Client: The target is a Capnocytophaga protein, the large polyvalent protein associated domain-containing protein, or possibly one domain of it: MYTYIPTTERAKNIRQELKQLGYNNKKVSVRCDRGSINVILKFIPNTEQVKEVKKVAEKFEKIHYDEATGEILSGGNTFVFVEYPRNEEELKRQSRYIY

The starting minibinder is: SRLRRLFLAIAEAVRLIMPNESRIRFLERLAGEVEKVEADELMREVRKLEDFADKLEAHAGSPEMKARIQYLRIRIRALREAVEARRAANQ

Where do they meet?

Consultant: The binder's third helix lies across target strands and loops around Phe79 and Phe81, bordered by charged residues such as Arg34, Glu61 and Glu83. Every structure and outcome here is computed, not measured.

Client: What about tryptophan in place of Arg23? That binder arginine, in helix 2, hydrogen-bonds to target Ser36 and rests against Phe81.

Consultant: This mutant is predicted to bind more tightly and becomes the incumbent, the design that further mutations build on. Tryptophan keeps both contacts and also meets target Arg34, which gains a salt bridge to binder Glu45. A neutral ring probably suits that positive neighbour better than another arginine.

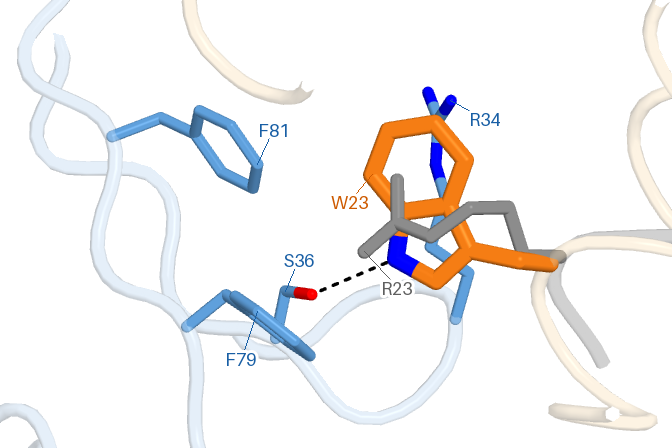
Tryptophan (orange) in place of Arg23 (gray), with target Arg34, Ser36, Phe79 and Phe81 (blue). Only one of the repeated predictions is pictured each time, with dashes for its possible hydrogen bonds; the text follows the consensus of the predictions, so the two can differ.

Client: And valine in place of Ile17, which grazes target Ile72 from helix 1?

Consultant: Predicted binding is about the same, so the incumbent stays. Valine makes the same glancing contact, suggesting the extra carbon matters little.

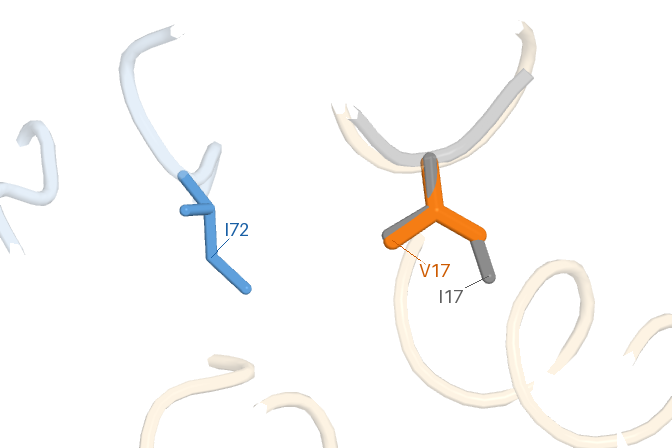
Valine in place of Ile17, with target Ile72.

Client: How about isoleucine in place of Met18, a loop residue lying against target Ile72 and Phe79?

Consultant: The mutant is predicted to bind about as tightly, and is not kept. Isoleucine leans on target Ser74 instead, perhaps an even trade.

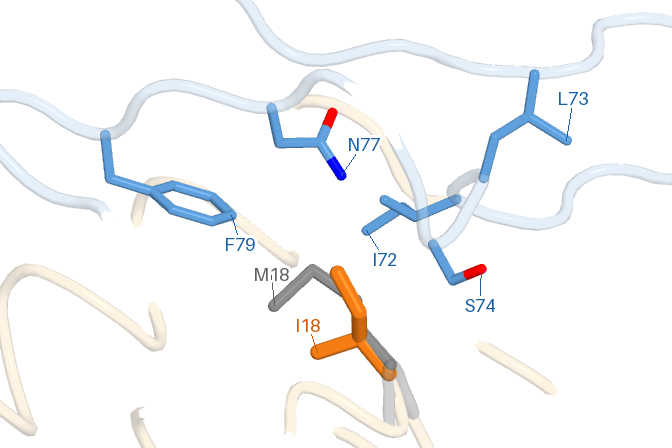
Isoleucine in place of Met18, with target Ile72, Ser74 and Phe79.

Client: Take phenylalanine in place of Lys48 with histidine in place of Ser62. The helix 3 lysine sits near target Arg34, touches Phe81, hydrogen-bonds to Asn38 and pairs with Glu83. The loop serine skims target Thr69 and Gly70.

Consultant: That mutant is predicted to bind more weakly, so both mutations are dropped. Phenylalanine retains only target Phe81, while histidine meets target Gly70. The rigid ring may not repay the lost polar contacts, but either mutation could be responsible.

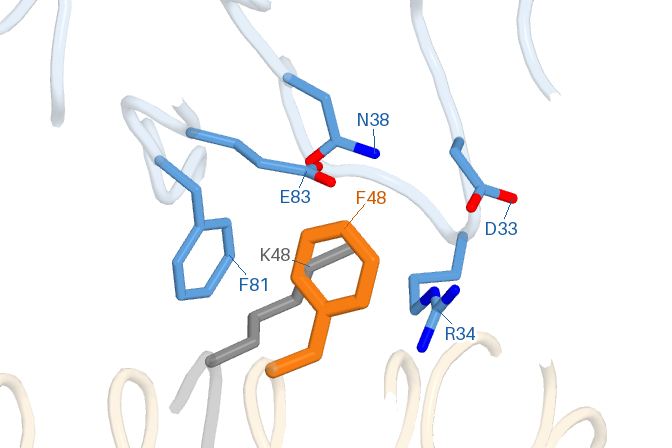
Phenylalanine in place of Lys48, with target Arg34, Asn38, Phe81 and Glu83.

Client: What of methionine in place of Glu38, a loop residue salt-bridged to target Arg96?

Consultant: Predicted binding hardly moves, and the incumbent stands. Methionine only brushes that arginine, so the bridge seems dispensable.

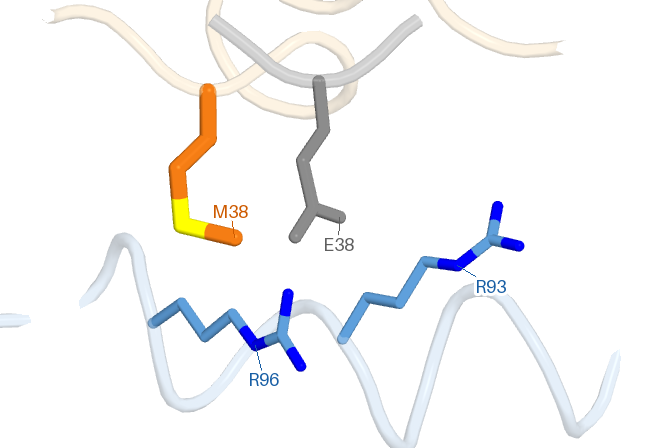
Methionine in place of Glu38, with target Arg93 and Arg96.

Client: And tyrosine in place of Arg44? From helix 3, the arginine forms a salt bridge with target Glu83 and lies against Tyr97.

Consultant: It is predicted to bind more weakly and is set aside. Tyrosine keeps the target Tyr97 contact but lacks the charge for the bridge, a likely cause. Binder Trp23 also loses its hold on target Ser36 and Phe81.

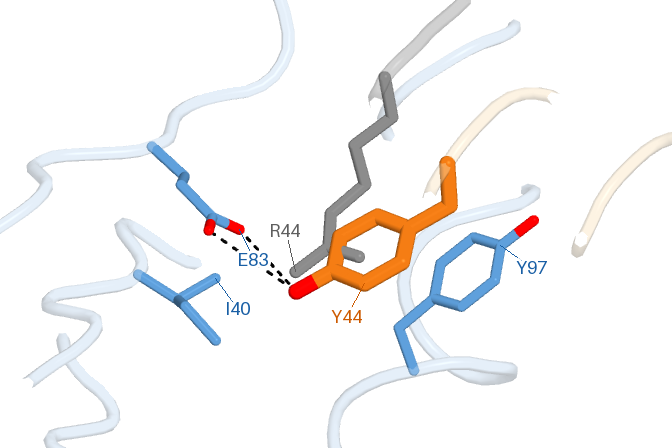
Tyrosine in place of Arg44, with target Ile40, Glu83 and Tyr97.

Client: What happens with asparagine in place of Pro19, a loop residue resting on target Ser74?

Consultant: No real change in binding is predicted, so proline stays. Asparagine scarcely reaches that serine, suggesting the contact contributes little.

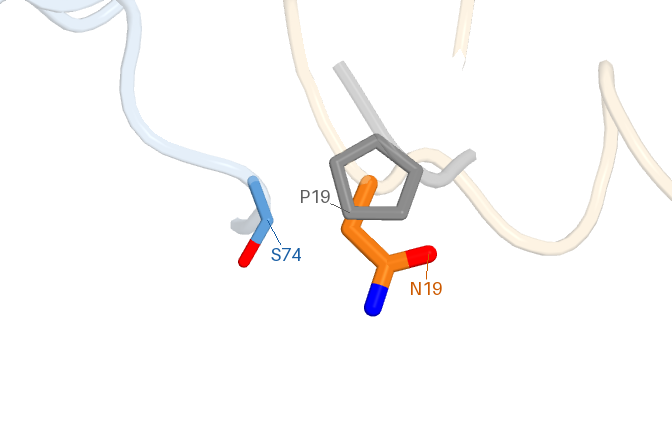
Asparagine in place of Pro19, with target Ser74.

Client: Consider glutamine in place of Lys55. This helix 3 lysine lies along target Phe79 and Phe81, pairs with Glu61 and hydrogen-bonds to the Val80 backbone.

Consultant: The mutant is predicted to bind far more weakly, and the incumbent holds. Glutamine keeps the backbone bond and still touches target Glu61 and Phe79, but loses the salt bridge and the Phe81 contact. Lysine probably does two jobs, covering aromatic rings with its carbon chain and meeting an acid with its charged tip.

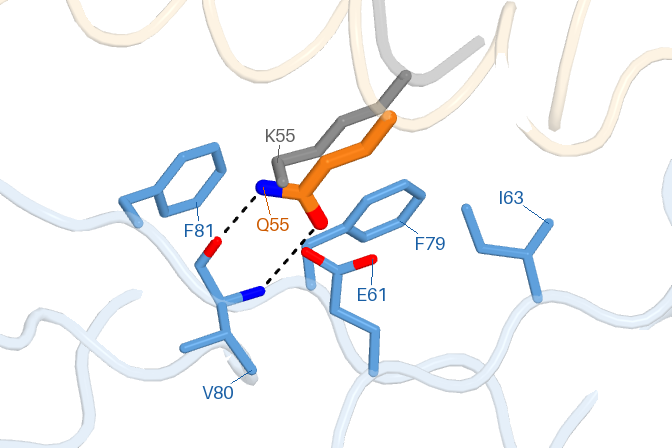
Glutamine in place of Lys55, with target Glu61, Phe79, Val80 and Phe81.

Client: What about serine in place of Asp40 with methionine in place of Arg44? In helix 3, the aspartate pairs with target Arg93 near Glu89, and the arginine engages target Glu83 and Tyr97.

Consultant: This combination is predicted to bind more weakly and is discarded. Serine touches target Glu89, while methionine shifts to target Glu90 and Gln94. Losing the salt bridges plausibly hurts, though the two mutations' effects cannot be separated.

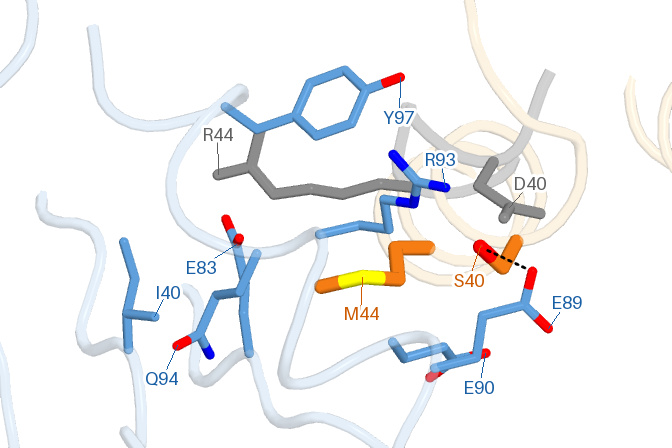
Serine in place of Asp40 and methionine in place of Arg44, with target Glu83, Glu89, Glu90, Arg93, Gln94 and Tyr97.

Client: And glycine in place of Glu38, the partner of target Arg96?

Consultant: It is predicted to bind much like the incumbent, which remains. Glycine has no lasting target contact, so, as with methionine, the bridge appears optional.

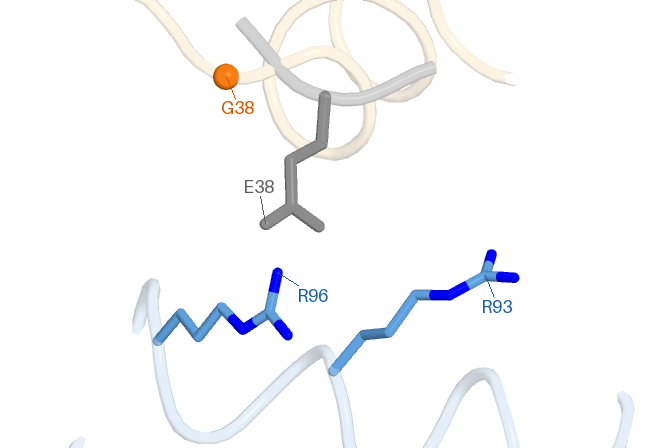
Glycine in place of Glu38, with target Arg93 and Arg96.

Client: How about methionine in place of Phe52 with tyrosine in place of Arg87? The helix 3 phenylalanine presses on target Phe79 and Phe81, and the helix 4 arginine has no consistent partner.

Consultant: Predicted to bind more tightly, this mutant becomes the incumbent with both mutations. Methionine covers the same rings, tyrosine grazes target Glu89, and binder Lys55 gains a bridge to target Glu58. A flexible chain may fit those rings better, but neither mutation can be credited alone.

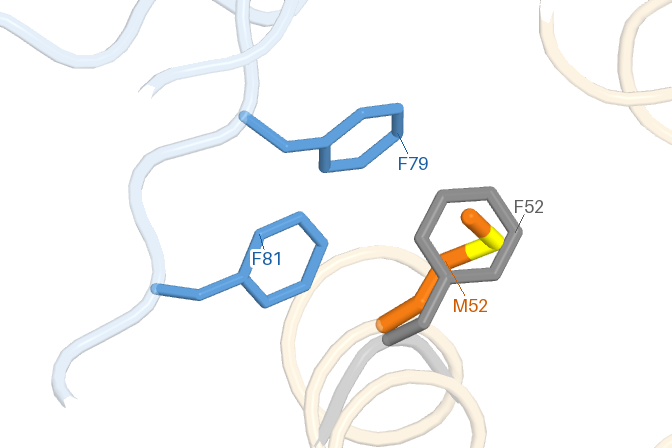
Methionine in place of Phe52, with target Phe79 and Phe81.

Client: What of asparagine in place of Arg44, which still engages target Glu83 and Tyr97?

Consultant: That one is predicted to bind more weakly, so arginine stays. Asparagine hydrogen-bonds to target Glu83 but loses Tyr97. A short, neutral amide seems a poor substitute for a long, charged chain.

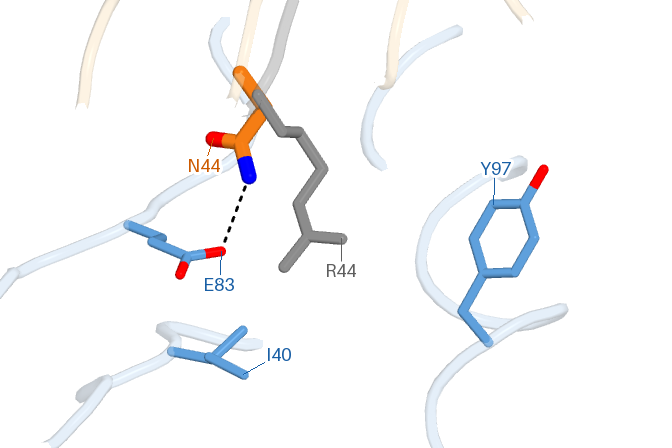
Asparagine in place of Arg44, with target Ile40, Glu83 and Tyr97.

Client: And alanine in place of Glu45, the helix 3 residue salt-bridged to target Arg34?

Consultant: The mutant is predicted to bind far more weakly and is rejected. Alanine makes no stable contact, and binder Trp23 loses target Arg34 and Ser36. The glutamate may both offset that arginine's charge and position it against the tryptophan.

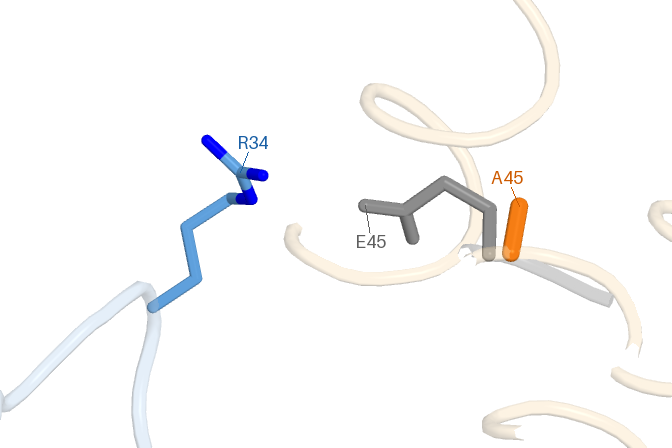
Alanine in place of Glu45, with target Arg34.

Client: What about leucine in place of Lys48? The lysine bonds with target Asn38 and Glu83, touches Phe81 and sits close to Arg34.

Consultant: This mutant is predicted to bind more tightly and takes over as incumbent. Leucine gives up the polar bonds but nestles against target Phe81 and Glu83. It probably relieves repulsion from target Arg34, and may fit where the bulkier phenylalanine of the earlier double mutant does not.

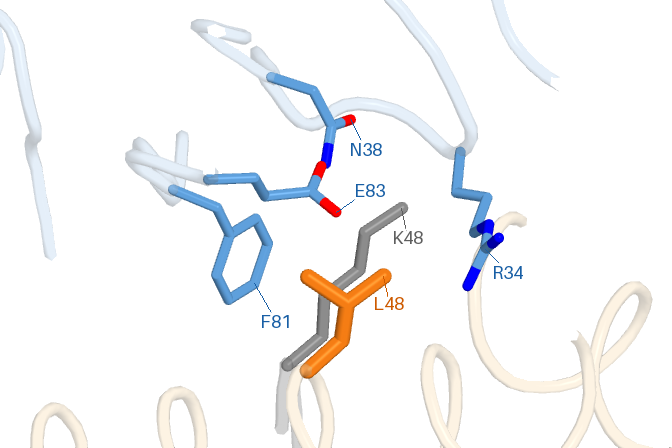
Leucine in place of Lys48, with target Arg34, Asn38, Phe81 and Glu83.

Client: And histidine in place of Arg44? The arginine now lies near target Arg34 while holding Glu83 and Tyr97.

Consultant: It is predicted to bind far more weakly, leaving the incumbent unchanged. Histidine touches target Glu83 and Tyr97, but a hydrogen bond replaces the salt bridge. Every replacement here loses that bridge, so charge probably matters, though the contacts don't explain why this drop is so large.

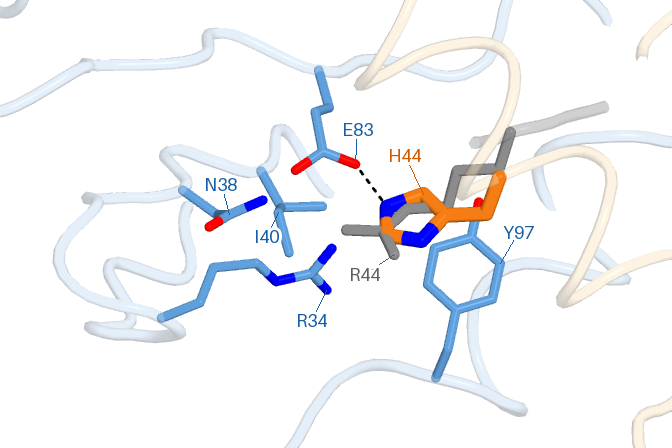
Histidine in place of Arg44, with target Arg34, Glu83 and Tyr97.

Client: How about aspartate in place of Leu48, which rests against target Phe81 and Glu83?

Consultant: This mutant is predicted to bind far more weakly, so leucine stays. Aspartate keeps those contacts and gains a bridge to target Arg34, but puts negative charge beside target Glu83. That repulsion, plus the cost of shielding a charge from water, likely outweighs the bridge.

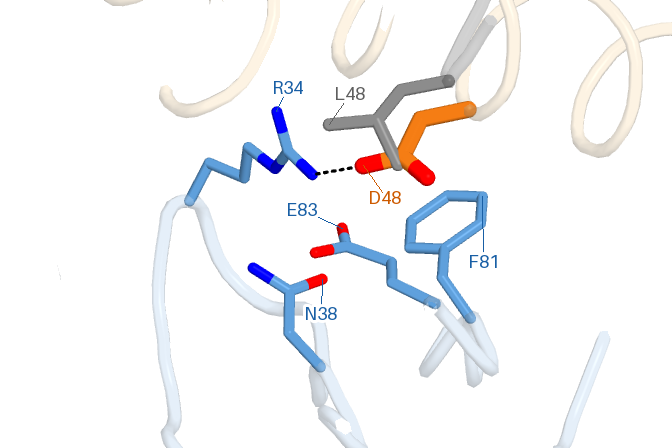
Aspartate in place of Leu48, with target Arg34, Asn38, Phe81 and Glu83.

Client: Which design comes out best overall?

Consultant: The incumbent carrying Trp23, Leu48, Met52 and Tyr87. It has a confidently modelled interface and is predicted to bind far more tightly than the start: SRLRRLFLAIAEAVRLIMPNESWIRFLERLAGEVEKVEADELMREVRLLEDMADKLEAHAGSPEMKARIQYLRIRIRALREAVEARYAANQ

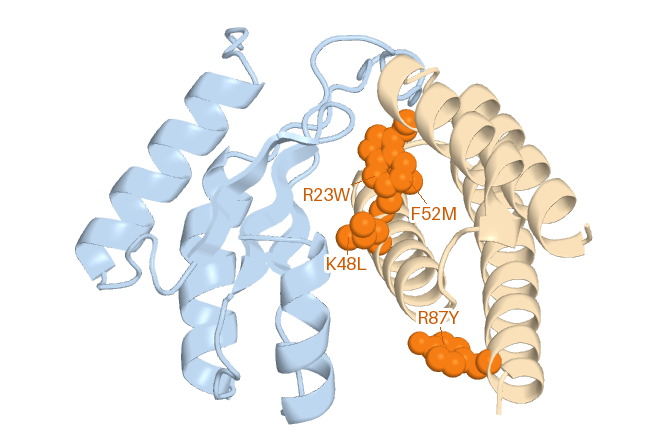
The final complex, with the target pale blue, the binder pale orange and the side chains that differ from the start as orange spheres.

Client: So what does this target want from a binder?

Consultant: The predictions favor nonpolar cover over target Phe79 and Phe81, ringed by matched charges. On the binder, that means tryptophan at 23, leucine at 48 and a hydrophobic residue at 52, where methionine's support comes only alongside Tyr87. They also favor binder Arg44 paired with target Glu83, binder Glu45 with target Arg34, and binder Lys55 with target Glu61.

They disfavor neutralizing any of those three binder residues, or placing a charge, especially a negative one, at 48, between oppositely charged target neighbours. Binder positions 17, 18, 19 and 38 appear indifferent to the mutations tried.